# A nanobody against a YceI-like protein

The binder covered a largely hydrophobic surface of the target, formed by loops, strands and a helical segment bearing charged side chains. The target was a lipid/polyisoprenoid-binding YceI-like domain-containing protein from Acetobacteraceae, and the binder was a nanobody that reached it through CDR2 and CDR3.

Target sequence, possibly a single domain: MRFSLRSVFTAIALSCSVPAVASAQVVTDASQIQPGYYRVEPQHTQVSFTVLHFGFSVFEGLFSGASGVLRLDPRQPEASSLSVSVPVSSVLTTNSKLMEELKGSEWLAAGQFPKAEFVSVSVKQTGPNDALVSGNLTLHGITHPETLRVHFLGAGVNMLDKKYTVGFDATATIRRSDFGVRMFIPYVSDEVELRIAAAFERQDVAVPAGSDDR

Starting nanobody: QVQLVETGGGLVQAGGSLRLSCAASGRTFSDYIIAWFRQAPGTEREFVALIFWNGNSFYADSVKGRFVISRDNDKNMAYLQMNSLKSEDTAIYYCGATRNMDLFIIYLPDEFDYWGQGTQVTVSS

The predicted pose of the binder on its target:
Amino acid sequence: MRFSLRSVFTAIALSCSVPAVASAQVVTDASQIQPGYYRVEPQHTQVSFTVLHFGFSVFEGLFSGASGVLRLDPRQPEASSLSVSVPVSSVLTTNSKLMEELKGSEWLAAGQFPKAEFVSVSVKQTGPNDALVSGNLTLHGITHPETLRVHFLGAGVNMLDKKYTVGFDATATIRRSDFGVRMFIPYVSDEVELRIAAAFERQDVAVPAGSDDR
Amino acid sequence: QVQLVETGGGLVQAGGSLRLSCAASGRTFSDYIIAWFRQAPGTEREFVALIFWNGNSFYADSVKGRFVISRDNDKNMAYLQMNSLKSEDTAIYYCGATRNMDLFIIYLPDEFDYWGQGTQVTVSS
Repeated sequence: MRFSLRSVFTAIALSCSVPAVASAQVVTDASQIQPGYYRVEPQHTQVSFTVLHFGFSVFEGLFSGASGVLRLDPRQPEASSLSVSVPVSSVLTTNSKLMEELKGSEWLAAGQFPKAEFVSVSVKQTGPNDALVSGNLTLHGITHPETLRVHFLGAGVNMLDKKYTVGFDATATIRRSDFGVRMFIPYVSDEVELRIAAAFERQDVAVPAGSDDR
Repeated sequence: QVQLVETGGGLVQAGGSLRLSCAASGRTFSDYIIAWFRQAPGTEREFVALIFWNGNSFYADSVKGRFVISRDNDKNMAYLQMNSLKSEDTAIYYCGATRNMDLFIIYLPDEFDYWGQGTQVTVSS
């Protein structure tokens, strides 16, 4: 920082002038997103889930370590496509024994089915910053159609790594019985509420779907 | 402290029925969740069914529709009615008691504080 104390010498001798910090510019209009191919940024992408325990207690967990690709076309949003994968072994809860059981054979069976995968089929714009993304969710070895309600948060250059980044929130309601995960229905709810925070970094060239799933 | 004793095991033909009983001694039986587990030779102890204090129940998929768990809190008894028995049902059946509050783990054998000694069920073809 270069102080201009010499320039204010005659007016305010004891004042310390600090240059204004340049603010990052964030685009919040989805029509202004740069088109192209994007890769999941895993440190800022999480999937949280909730179920009801006996109908009156909410239990929450979280998945991380997502990978995948997004083809984004803000001029033709319906032409956009998404392919993402989440390791089931990434599950976090407030209890380590519970985390192990969720990965076990009575629940998600991560040893047999190590990834949850979503591949989009269609995108329907429902507002300036909103879309329904229909696709196929594969969980516990079963593929079932699901729809994400997606909201664009913002886009800009990440000041830490200089990469153009887009952010979204999404929600969905799924039924775990559609994926063969039936333990303790109805005492642990069949309905699972998903909340997704997702970040994607723009790439210079197209990237293959699932290239990070090794 | 609770003590559990299973009775009613035996030899039965495939398609037959048996009723297992779990007699509890000690105070506060009605405070416990009661479950049946089974163990076949060379396997780990596996969950069969459980029953809450109010009579609500949950079953493993392998027995759903064939087995009925029940309890009589006044008599300190729990029961397992086993119908349409298959050779795969051959095992030692154990009654267990727990006060665990977590449905995600309640079916694990190590979450049970008290066990009976078991009763043998053998289903012949």

Numbering runs sequentially along each chain and follows no antibody scheme. All structures and outcomes here came from computation, not from an assay. Every change was made in the binder, and each variant was built on and compared with the parent, the best design up to that point.

## CDR3 and the hydrophobic patch

Phe104Tyr added a hydroxyl to a ring that lay against target Phe59, Leu98, Leu102, Trp107 and Val188. The change was predicted to be highly beneficial, and the variant became the parent. Tyrosine gave up target Leu102 and Trp107 but reached His53. Binder Asp102 gained a hydrogen bond to target Asn95, while binder Leu103 lost its backbone bond to His53. A ring with a polar tip may suit this partly polar site, although the hydroxyl had no evident hydrogen-bond partner.

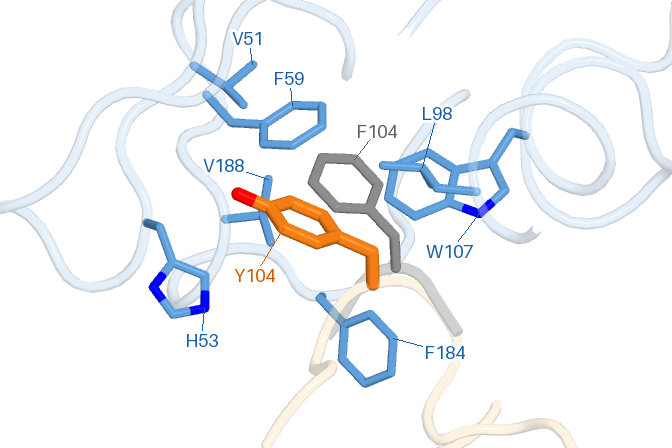
Phe104Tyr near target His53, Phe59, Leu98 and Val188, with the old side chain gray, the new one orange and target residues blue. Dashes in these pictures mark polar contacts in a single prediction; some don't hold up in repeat predictions, and the text doesn't count them.

Leu50Arg+Leu103Met replaced two leucines that touched target Phe184, with Leu103 also meeting His53, Phe54, Tyr187 and Val188. This variant scored far below the parent and could not be placed reliably on the target. A charge beside Phe184 may have been costly, but the two changes could not be separated.

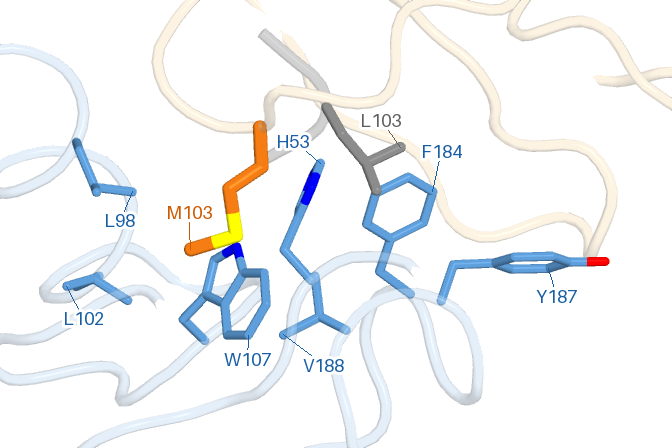
Leu103Met with target His53, Phe184, Tyr187 and Val188.

Leu103Phe+Ile105Arg altered the same Leu103, along with an isoleucine resting on target Lys97, Leu98 and Glu101. The result was expected to be a much weaker binder. Phe103 kept the leucine's partners. Arg105 formed a salt bridge with Glu101 but left Leu98 and sat close to Lys97, which lost its salt bridge to binder Glu111. Repulsion between the positive charges may have outweighed the new pairing.

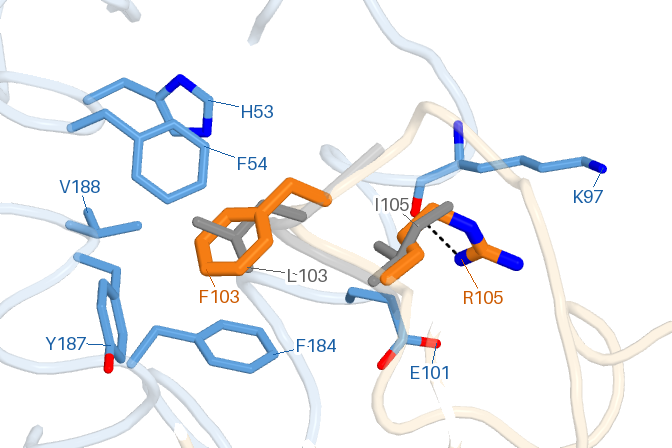
Leu103Phe+Ile105Arg with target His53, Phe54, Lys97, Glu101, Phe184 and Tyr187.

## CDR2 and the helix face

In Phe52Met+Ile105Leu, the original phenylalanine touched target Phe54 and Tyr187, and the isoleucine lay on the helix at Lys97, Leu98 and Glu101. The variant scored above the parent and replaced it. Both new residues kept those partners. Binder Asp110 gained a salt bridge to Lys97, Leu103 traded packing on target His53 for a backbone hydrogen bond to it, and Asp102 moved from target Asn95 to His53. The new shapes perhaps let the loops settle better, though neither change could be credited alone.

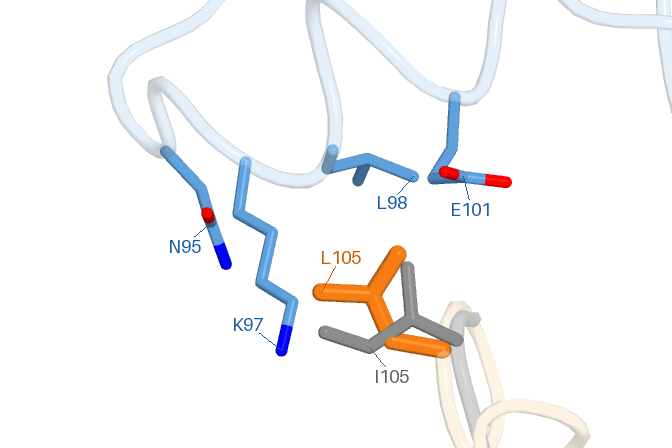
Ile105Leu with target Asn95, Lys97, Leu98 and Glu101.

Met52Leu+Glu111Asn exchanged the methionine on target Phe54 and Tyr187 and removed a carboxylate paired with Lys97. Together they were predicted to be strongly deleterious, and no dependable bound structure emerged. The lost charge, the shorter branched side chain, or both could have been responsible.

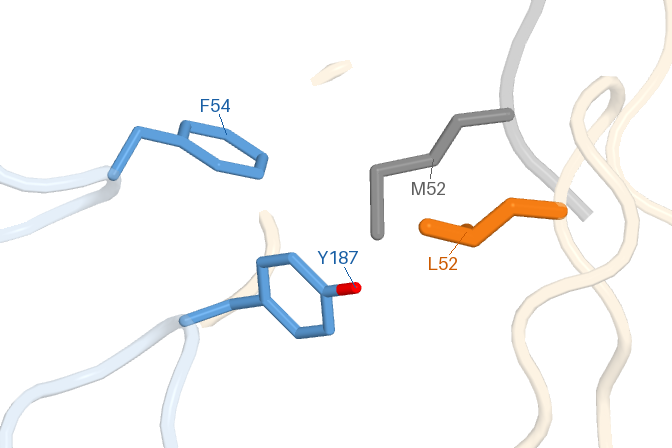
Met52Leu with target Phe54 and Tyr187.

Leu105Phe+Ile106Tyr put rings in place of the leucine on the target helix and an isoleucine touching target Phe184. The score fell far below the parent's, and the binding arrangement was uncertain. Two bulkier neighbors may have crowded the loop.

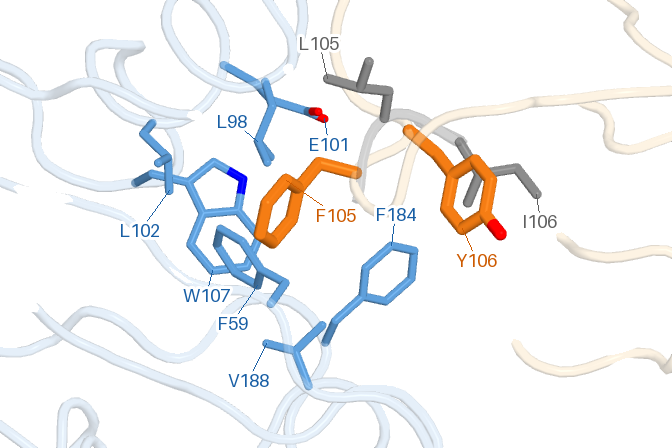
Leu105Phe+Ile106Tyr with target Leu98, Glu101, Trp107 and Phe184.

## The flanks of CDR3

Asp102Gln lengthened and neutralized a side chain that lay against target His53. The variant was expected to bind much more weakly. Glutamine only grazed His53 and Asn95. Binder Ser57 lost its backbone hydrogen bond to target Tyr187, while Asn56 gained a bond to that tyrosine and Leu108 reached target Lys97. The effect thus seemed to extend into CDR2.

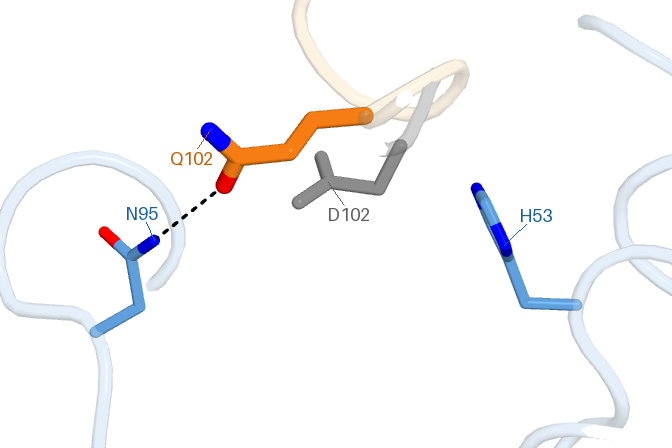
Asp102Gln with target His53 and Asn95.

Asp102Gln+Phe112Tyr combined that change beside His53 with one at a phenylalanine that had no consistent target contact. The pair was predicted to be beneficial and was carried forward as the parent. Gln102 still only brushed His53, Tyr112 made no lasting contact, and binder Leu103 left target Phe54, so the contacts did not explain the gain. Tyr112 made the difference when Gln102 was present, possibly by influencing the base of the loop, but it was never tried alone.

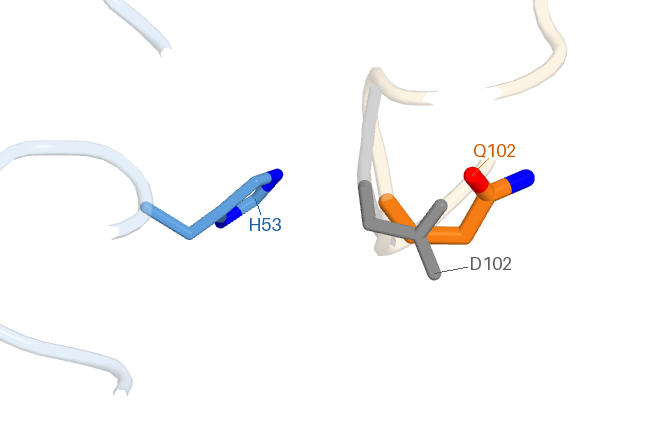
Asp102Gln with target His53.

## The rim and center of the interface

Asn56Asp+Tyr104Phe charged a residue touching target Tyr187 and removed the hydroxyl from the ring on His53, Phe59, Leu98 and Val188. It scored far below the parent. Asp56 hydrogen-bonded to Tyr187, but binder Ser57 lost its backbone bond there. Phe104 added target Trp107, and binder Leu50 and Leu103 picked up target Phe184 and Phe54, respectively. Extra packing apparently did not compensate for the missing hydroxyl, the altered CDR2 bonding, or both.

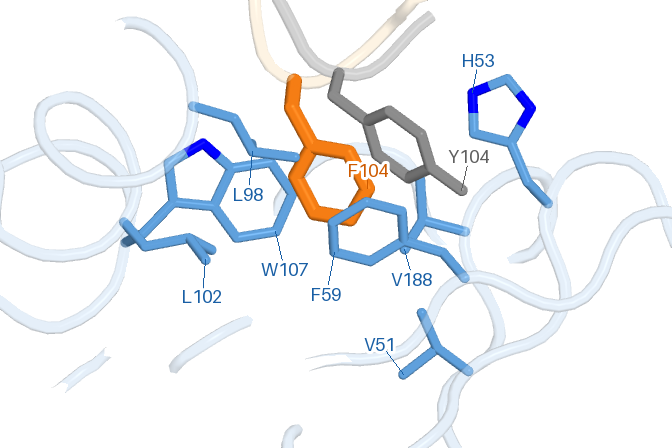
Tyr104Phe with target His53, Phe59, Leu98, Trp107 and Val188.

Tyr104Ile+Asp110Tyr replaced that central tyrosine and an aspartate paired with target Lys97. A much weaker binder was expected, and its position on the target was unresolved. Losing either the ring or the salt bridge could have accounted for this.

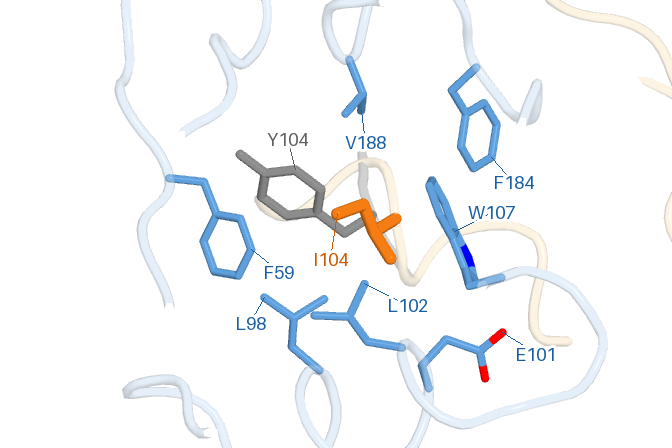
Tyr104Ile with target Phe59, Leu98, Trp107 and Val188.

Asn56Asp+Glu111Asn changed the asparagine on target Tyr187 and the glutamate paired with Lys97. The prediction was strongly deleterious. Asp56 again bonded to Tyr187 as the Ser57 bond disappeared, and Asn111 made no stable contact. Binder Leu103 and Tyr104 gained target Phe54 and Trp107, respectively, while binder Tyr107 lost target Met183. The original polar contacts were probably worth more than their replacements.

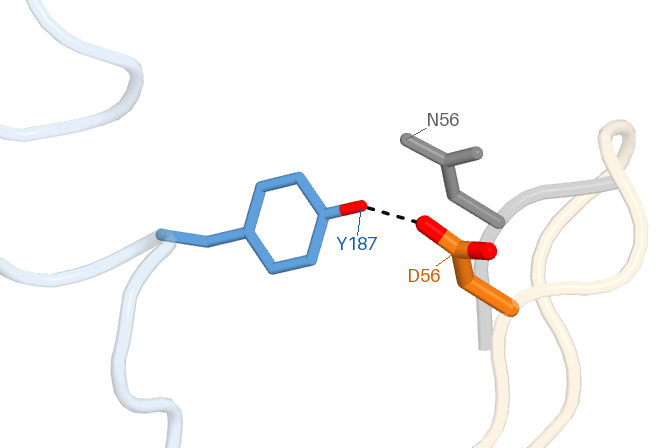
Asn56Asp with target Tyr187.

Met101Leu+Tyr104Gln altered a methionine that skimmed target His53 and the tyrosine on His53, Phe59, Leu98 and Val188. This variant also scored far below the parent. Leu101 stayed peripheral, while Gln104 kept Leu98 and Val188 and reached target Trp107 but lost His53 and Phe59. Binder Leu50 and Leu103 gained hydrophobic contacts, and Tyr107 lost its packing on target Glu101. A polar tip without a ring seemed insufficient, although Leu101 may have contributed.

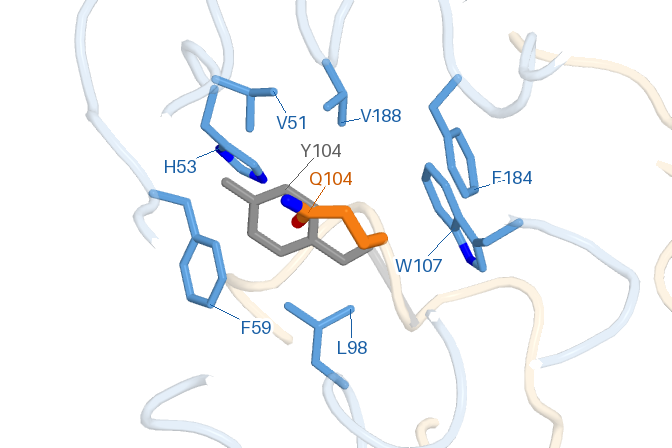
Tyr104Gln with target His53, Phe59, Leu98, Trp107 and Val188.

## The CDR3 tyrosines

Tyr107Val shrank a residue that hydrogen-bonded to target Glu101 and Trp107 and packed against both, as well as Glu106, Met183 and Phe184. This single change was predicted to be severely deleterious, leaving no trustworthy model of the complex. Valine presumably could neither span that surface nor supply the hydrogen bonds.

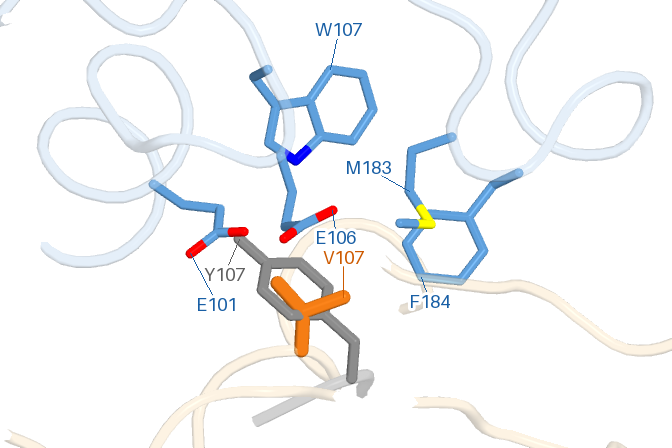
Tyr107Val with target Glu101, Glu106, Trp107, Met183 and Phe184.

Tyr104Leu put an aliphatic side chain in place of the ring on target His53, Phe59, Leu98 and Val188. The variant was expected to be a far weaker binder and had no well-defined bound position. Hydrophobicity alone appeared inadequate here.

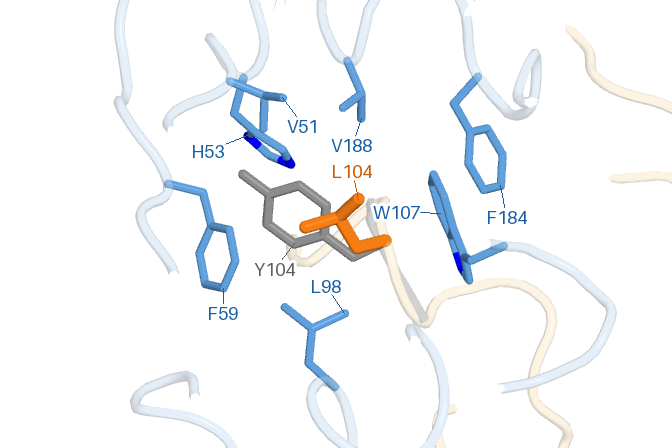
Tyr104Leu with target His53, Phe59, Leu98 and Val188.

Tyr104Phe+Glu111Asn removed the hydroxyl from the same ring and the charge that paired with target Lys97. It scored far below the parent, and the complex could not be modelled with confidence. The loss agreed with the earlier preference for tyrosine over phenylalanine, though Asn111 may have shared responsibility.

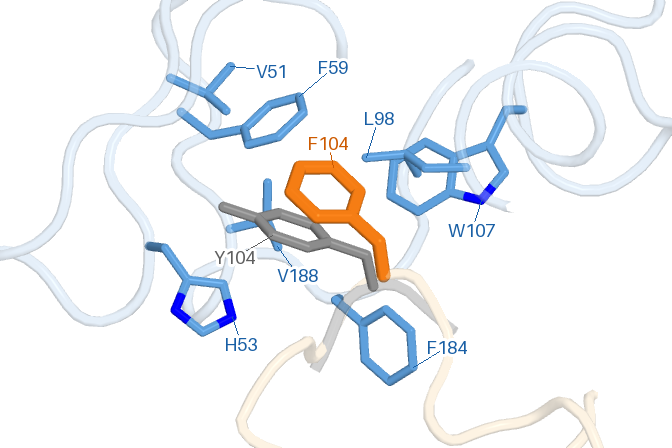
Tyr104Phe with target His53, Phe59, Leu98 and Val188.

## The interface as a whole

The best design carried Phe52Met+Asp102Gln+Phe104Tyr+Ile105Leu+Phe112Tyr. It scored far above the starting nanobody, and its interface was predicted with confidence.

Final nanobody: QVQLVETGGGLVQAGGSLRLSCAASGRTFSDYIIAWFRQAPGTEREFVALIMWNGNSFYADSVKGRFVISRDNDKNMAYLQMNSLKSEDTAIYYCGATRNMQLYLIYLPDEYDYWGQGTQVTVSS

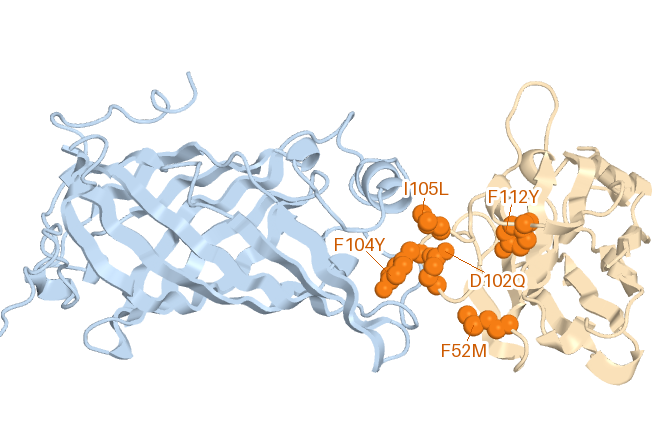
The final complex, with the target pale blue, the binder pale orange and side chains that differ from the start shown as orange spheres.

The predictions favored two binder tyrosines most clearly: Tyr104 against target His53, Phe59, Leu98 and Val188, and Tyr107 hydrogen-bonded to target Glu101 and Trp107. Around them, they favored medium-sized hydrophobic residues, with Leu103 and Ile106 on target Phe184 and Leu105 on the helix, plus acidic residues at 110 and 111 facing target Lys97. In CDR2, the preferred arrangement placed Met52, Asn56 and Phe58 against target Tyr187 and kept the Ser57 backbone bond to it. Gln102 was favored only together with Tyr112.

The predictions argued against replacing Tyr104 or shrinking Tyr107. Less certainly, because these changes came in pairs, they disfavored positive charge near target Lys97 or Phe184, extra rings at binder positions 103, 105 and 106, aspartate at 56, and loss of either acid that paired with Lys97.